# Shaping a minibinder for a bacteriophage CI repressor

The target is a bacteriophage CI repressor from Idiomarina, or possibly one domain of it. The site lies mainly in the helices and loops near its C-terminus.

Target sequence: MDKEQSLPSQTTQHTPLDELTVAECFDRLKLISQKGTYKDVSLWLGRNPNDYANWKRSQKLPFAEIIRKLLQERVSLNWFFAPGYTLHDPQYAYNQTDYIKYSVAEEERKRRIEFLKAHKKTEPLLKPYGLENDEQCLALMLDVYFSTTDKWIEKSQALELVAKALSIKPATKE

The starting binder has 74 residues and two helices: SEREERRREREEARRAFERILEGLERYHRADLAELGDDEADEEEKERATERFEEVLERFRRYHERLQEEAARED

In silico complex, binder last:
């Protein structure tokens, strides 16, 4: 498992574990819970939607609720609490062969299902422009689809604008 | 001339593309406003804005490649 992925421009120094910020924790919780806002993450933890403000102000995390959810979702605590450079993909706990096999296979299945849903929502928007088989245009549509929440206001209209933008071609001799 | 007209049309395409990206920014600002009832979400808004700007930059690079290819064919 030695893939050297290009990190964001932030090729930063490793930070100590006890300096993980509340916002960094909640960004990781968004990835695990697939919730689009910190309020929804708070609800997912079983707390009030406004409790994030209190935790950020106090710099005090609700560790009991977080750990309970991480264990329920079988997320590696080492991955979750790793010091502050970019953690792009959740890692899941490796402590039993059957548990590990089920958890990895289920996450792969979830990703395939989410991709199929995203494709069903975006590919038809490219059809009027003849771009439905253009992999680069589809990848850009998916970038918008996955960079926004399900609560994004007017998401379908935004995706229609994206398809229209991709259809704009500069004039050529031909 | 035809080359001058094609250059003008390429610039019009760039402006049309950027107008649409401005529309996407409006939709994104509306999405952030849903978060804005809670001052505790300001850091969340900033991080979300950074991610969205990265996506817009991918669109700009895509369109610039098209512009460069069209200009080379001129």
């Amino acid at each position: 498992m030695d893939k050297e992925q290009s990190l964001p421009s932030q090729t930063t120094q490793h930070t100590p574990l006890d300096e993980l910020t509340v916002a960094e924790c909640f960004d990781r919780l968004k990835l695990i819970s697939q919730k689009g806002t910190y309020k929804d993450v708070s609800l997912w933890l079983g707390r009030n939607p406004n409790d994030y403000a209190n935790w950020k102000r106090s710099q005090k995390l609700p560790f009991a609720e977080i750990i309970r959810k991480l264990l329920q979702e079988r997320v590696s605590l080492n991955w979750f609490f790793a010091p502050g450079y970019t953690l792009h993909d959740p890692q899941y706990a490796y402590n039993q062969t059957d548990y590990i096999k089920y958890s990895v296979a289920e996450e792969e299945r979830k990703r395939r299902i989410e991709f199929l849903k995203a494709h069903k929502k975006t590919e038809p928007l490219l059809k009027p422009y003849g771009l439905e088989n253009d992999e680069q245009c589809l990848a850009l549509m998916l970038d918008v689809y996955f960079s926004t929440t399900d609560k994004w206001i007017e998401k379908s209209q935004a995706l229609e604008l994206v398809a229209k933008a991709l259809s704009i071609k500069p004039a050529t001799k031909e | 001339s035809e080359r001058e007209e094609r250059r003008r049309e390429r610039e019009e395409a760039r402006r049309a593309f950027e107008r649409i990206l401005e529309g996407l920014e409006r939709y994104h600002r509306a999405d952030l406003a849903e978060l804005g009832d809670d001052e505790a979400d300001e850091e969340e808004k900033e991080r979300a804005t950074e991610r969205f700007e990265e996506v817009l930059e991918r669109f700009r690079r895509y369109h610039e490649r098209l512009q460069e290819e069209a200009a080379r064919e001129d």

All structures and binding effects here are computed, and none has been checked by experiment. Each variant makes swaps in the running best binder and is compared with it.

## The binder's ends and the interface edges

What happens with F52Y and E73K? Binder F52 grazes target S147, while binder E73 brushes target T172 and K173. The pair is expected to reduce affinity. Neither replacement makes a steady contact, and binder R10 and V55 lose their packing on target A171 and D143, respectively, which may explain the decline.

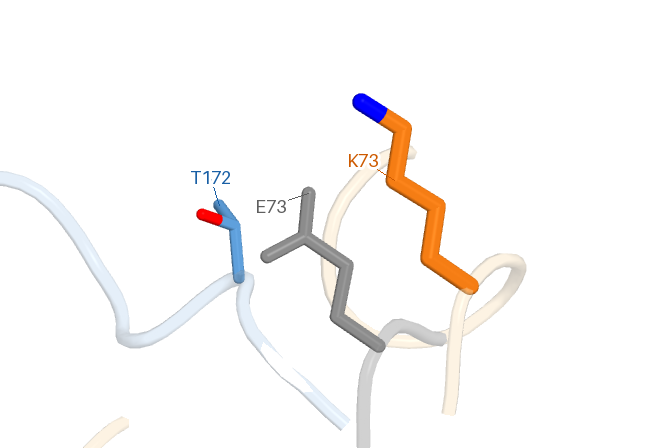
E73K is shown near target T172, with the old side chain gray, the new one orange and target residues blue. Throughout, dashed lines are the polar contacts of just the one model drawn; the discussion ignores those that don't recur across predictions.

How do E9R and R10M fare? Binder E9 skims target A171, and binder R10 rests on target P170 and A171. Affinity is expected to fall. R9 only grazes the target's tail and M10 keeps just P170, so arginine's longer reach may matter at position 10.

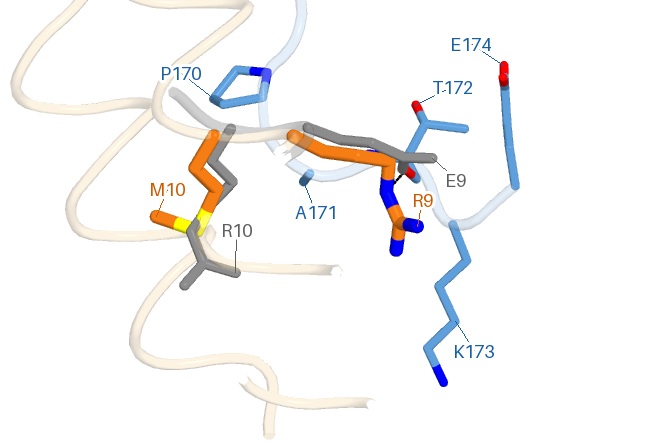
R10M and E9R appear with target P170 through E174.

What about H28W with Q67I? Binder H28 has no lasting contact, and binder Q67 lies against target P170. This variant is expected to reduce affinity. W28 hydrogen-bonds to target S147, I67 retains P170, and binder E34 gains a salt bridge to target K151, so the contacts leave the decline unexplained.

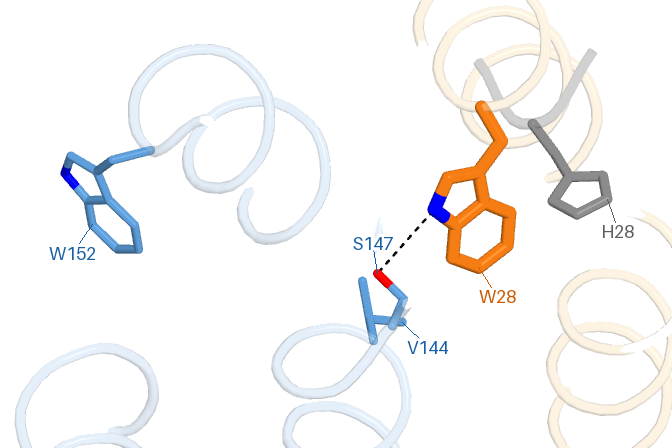
H28W is drawn beside target V144, S147 and W152.

## The target's helices and the W152 loop

What do E44W and Y62Q do? Binder E44 forms a salt bridge with target K30 and contacts target T37 and Y38, while binder Y62 nestles among target Q136, C137, L140 and L166. The swaps are expected to reduce affinity sharply. No reliable binding arrangement emerges, and losing either the charge pair or the aromatic packing could be responsible.

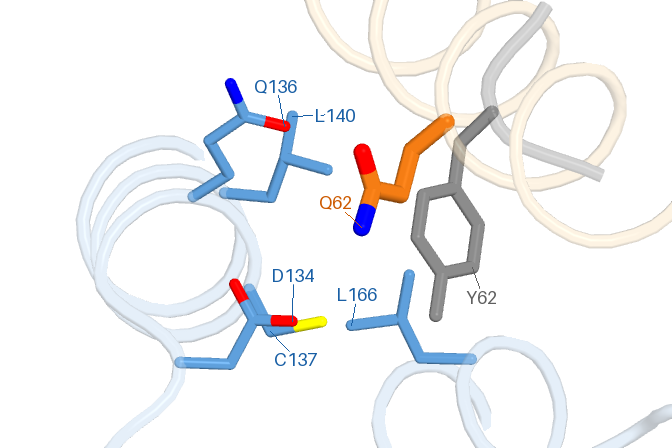
Y62Q is shown with target Q136, C137, L140 and L166.

How does the site take D31Y and E73Y? Binder D31 lightly touches target T149 and K151, as binder E73 does target T172 and K173. A large reduction in affinity is expected. The binder cannot be placed with confidence, which such faint original contacts do not explain.

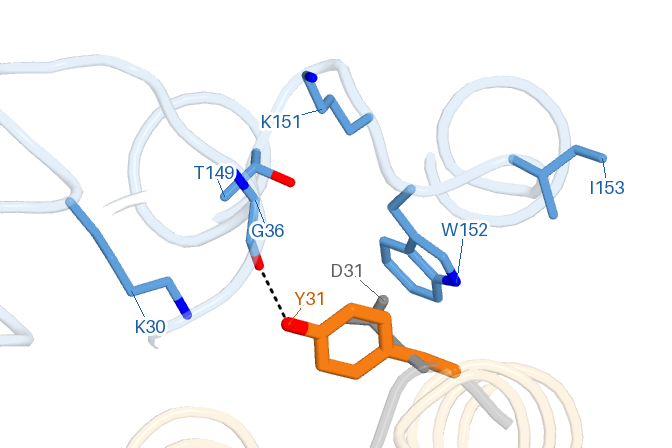
D31Y appears near target T149, K151, W152 and I153.

What does F52L do alone? Binder F52 only just reaches target S147. The swap is expected to enhance affinity, and this variant becomes the running best. L52 has no steady target contact, and binder A40 leaves target Y52. The benefit may be indirect, since leucine stays nonpolar while favoring a helix more than phenylalanine does.

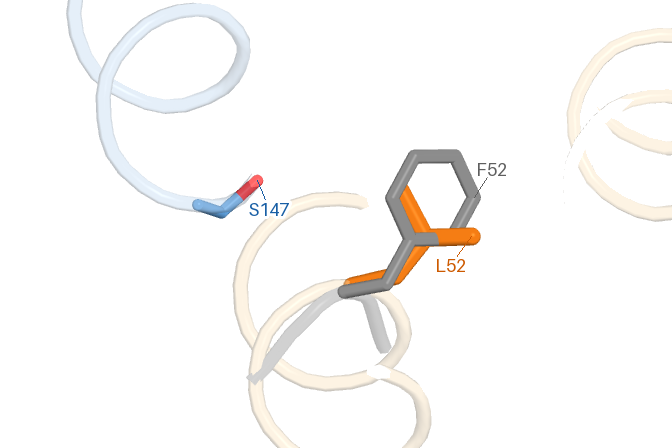
F52L is shown near target S147, with the old binder overlaid on the new pose.

With L52 in place, what follows from H28W and R51T? Binder H28 and R51 now graze target W152 and S147, respectively. The pair is expected to reduce affinity greatly. W28 settles on target S147 and T148 while T51 stays marginal, but binder Y27, E34 and V55 lose target E154, I153 and V144, respectively. The bulky indole may displace its neighbors, although R51T could also contribute.

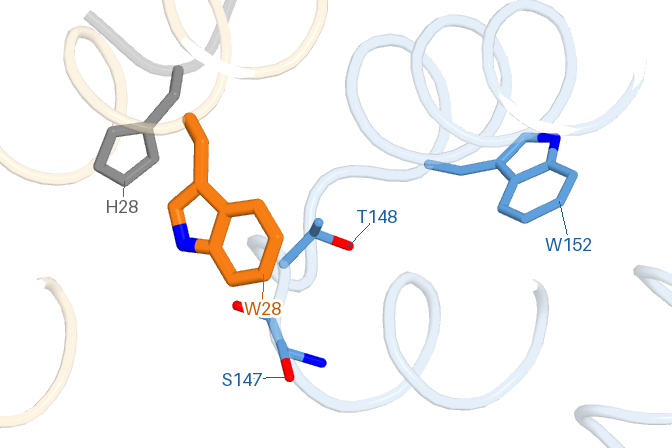
H28W is drawn with target S147, T148 and W152.

What is the effect of I20W? Binder I20 sits against target L161, K164 and A165. On its own, this swap is expected to cut affinity steeply. W20 keeps L161 and A165 but loses K164, and contacts shift elsewhere, with binder V55 leaving target V144. Tryptophan is probably too large to fit without moving the binder.

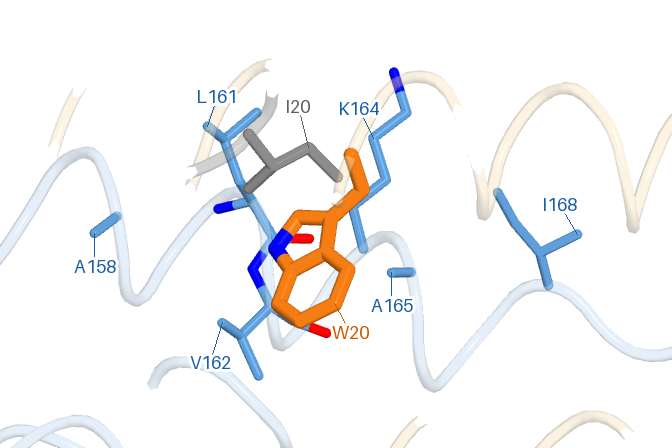
I20W appears beside target L161, K164, A165 and I168.

How do F17L and Y62H compare? Binder F17 leans on target A165, and binder Y62 now adds a hydrogen bond with target K169 to its packing around target L140 and L166. Expected affinity is much lower. The complex has no dependable pose, plausibly because the smaller side chains cover less nonpolar surface, though neither swap is isolated.

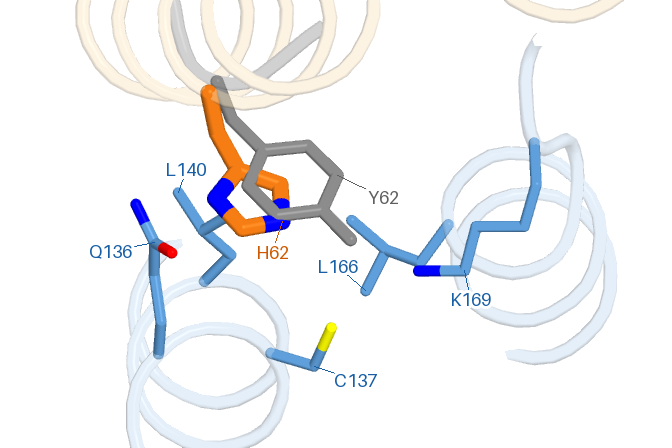
Y62H is overlaid on the earlier pose, near target L140, L166 and K169.

What comes of L52E with D74N? Binder L52 lacks a steady target partner, and binder D74 brushes target K173. This variant is expected to reduce affinity substantially. Its placement is uncertain. Position 52 may prefer a nonpolar side chain, which also fits the tyrosine result, but both polar replacements came with another swap.

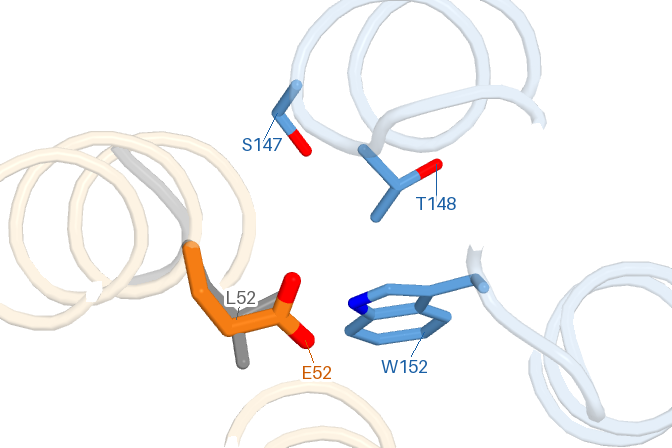
L52E is overlaid on the earlier pose, beside target S147, T148 and W152.

## Around target A165 and P170

Where do A16Q and I20H lead? Binder A16 grazes target I168, and binder I20 contacts target L161, K164 and A165. Together they are expected to enhance affinity, and both join L52 in the running best. Q16 packs against I168, while H20 keeps isoleucine's partners and also reaches I168. Histidine may extend coverage without tryptophan's bulk, but either swap could supply the gain.

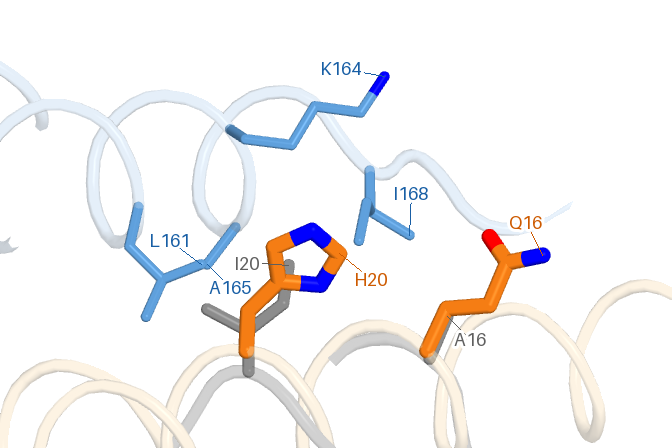
I20H and A16Q appear with target L161, K164, A165 and I168, the old binder overlaid on the new pose.

What happens with R10E and F17R? Binder R10 lies on target P170 and A171, and binder F17 on target A165. Affinity is expected to drop sharply. E10 and R17 hydrogen-bond to the target backbone at A171 and I168, respectively, yet binder Q16, H28 and V55 lose packing. The new polar contacts may not repay that loss.

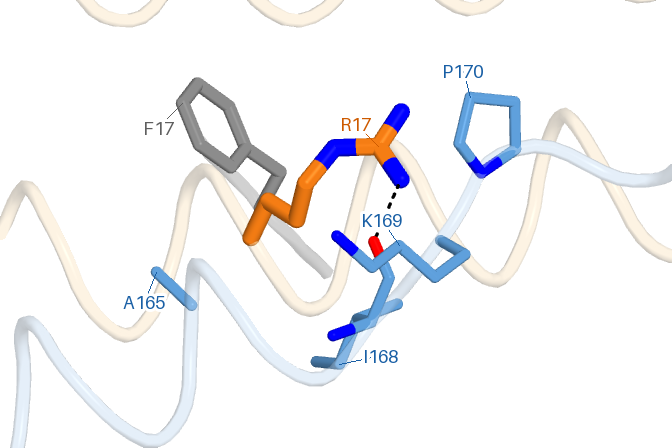
F17R is shown with target A165, I168, K169 and P170.

How does Q67F perform? Binder Q67 rests on target P170. The swap is expected to reduce affinity greatly. F67 covers target K169 and P170, and backbone hydrogen bonds appear nearby, but binder V55 again leaves target V144. Aromatic rings often suit proline, yet this one may shift the helix at a cost farther along.

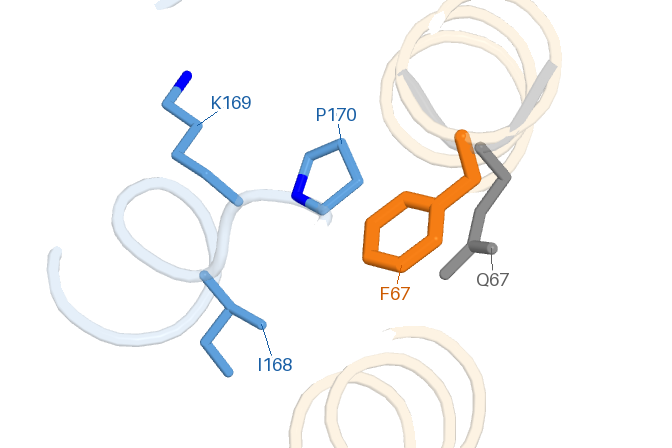
Q67F is drawn beside target I168, K169 and P170.

## Along the binder's first helix

What does E34M bring? Binder E34 makes glancing contact with target I153. Expected affinity is essentially unchanged, so the running best keeps glutamate. M34 does pack against I153, a reasonable nonpolar match, which suggests that this contact adds little.

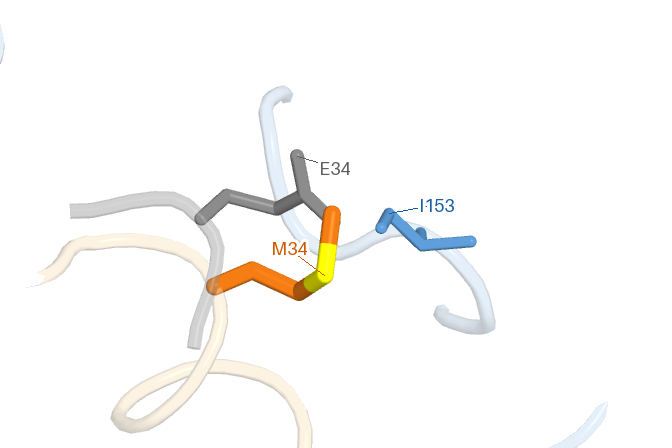
E34M appears next to target I153.

What about L24V with D31H? Binder L24 now contacts target V144, W152 and V162, while binder D31 both touches and hydrogen-bonds to W152. The pair is expected to enhance affinity and is carried forward. V24 meets target A158 and L161 instead, H31 lies against W152 without the hydrogen bond, and target I168 gains binder H63 while losing binder Q16. A smaller side chain and ring-to-ring packing may seat the helix better, though their contributions cannot be separated.

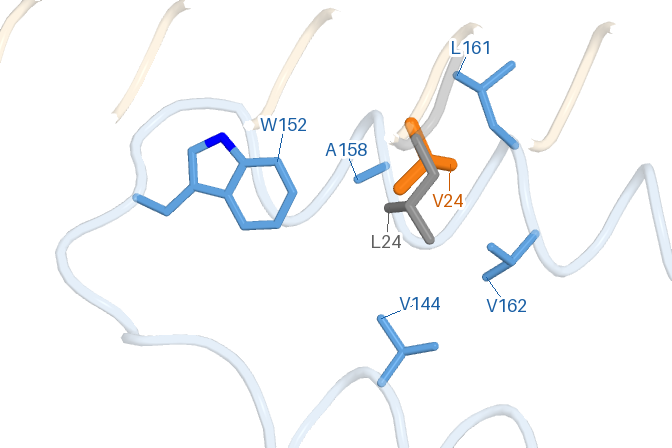
L24V is shown with target V144, W152, A158, L161 and V162.

How do R10Y and A13Q fare? Binder R10 still rests on target P170 and A171, and binder A13 skims target I168 through P170. The swaps are expected to reduce affinity markedly. No trustworthy pose results. Losing arginine or crowding the loop with glutamine could each be the cause.

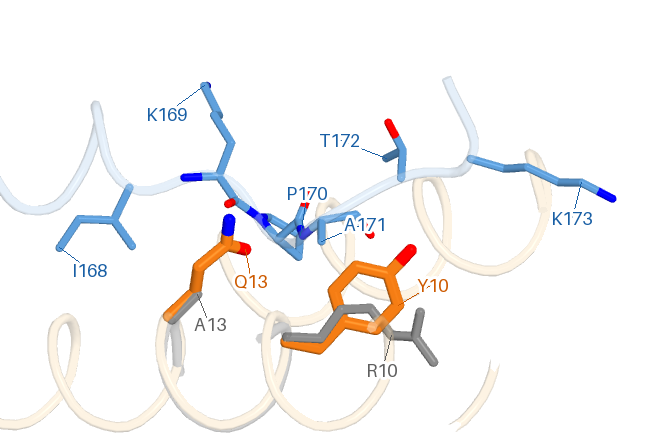
A13Q and R10Y are overlaid on the earlier pose, with target I168 through K173.

## The whole interface

The best design carries A16Q, I20H, L24V, D31H and F52L. Its interface is confidently modeled, and its predicted affinity is far above that of the starting binder.

Final sequence: SEREERRREREEARRQFERHLEGVERYHRAHLAELGDDEADEEEKERATERLEEVLERFRRYHERLQEEAARED

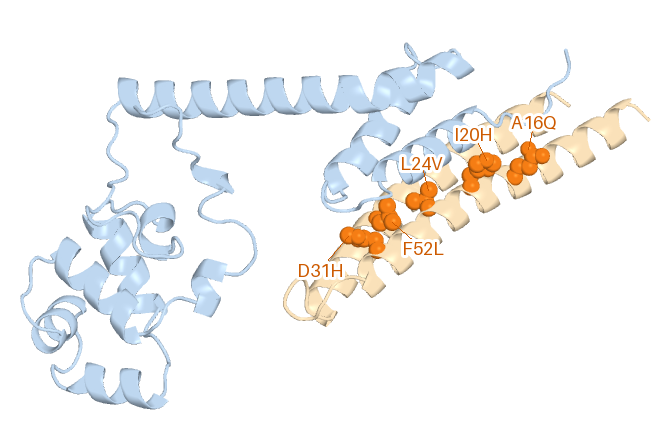
The final complex shows the target in pale blue, the binder in pale orange and the changed side chains as orange spheres.

The predictions favor two helices spread over a largely nonpolar surface. On the binder's second helix, aromatic F59 and Y62 cover the patch around target L140 and L166, binder R58 pairs with target D143, and binder V55 holds target V144, a contact lost in several of the poorest variants. On the first helix, they favor a medium-sized H20 and compact V24 along target A158 to A165, with the rings of binder Y27, H28 and H31 around target W152. Binder R10 and Q67 stay against target P170, binder F17 against target A165, and nonpolar leucine is preferred at binder position 52.

The predictions argue most directly against tryptophan at binder position 20 and phenylalanine at 67. Paired swaps also caution against tryptophan at 28, polar residues at 52, and replacing binder R10, F17 or Y62. Overall, they favor preserving the fit of both helices over adding a local contact that disturbs packing elsewhere.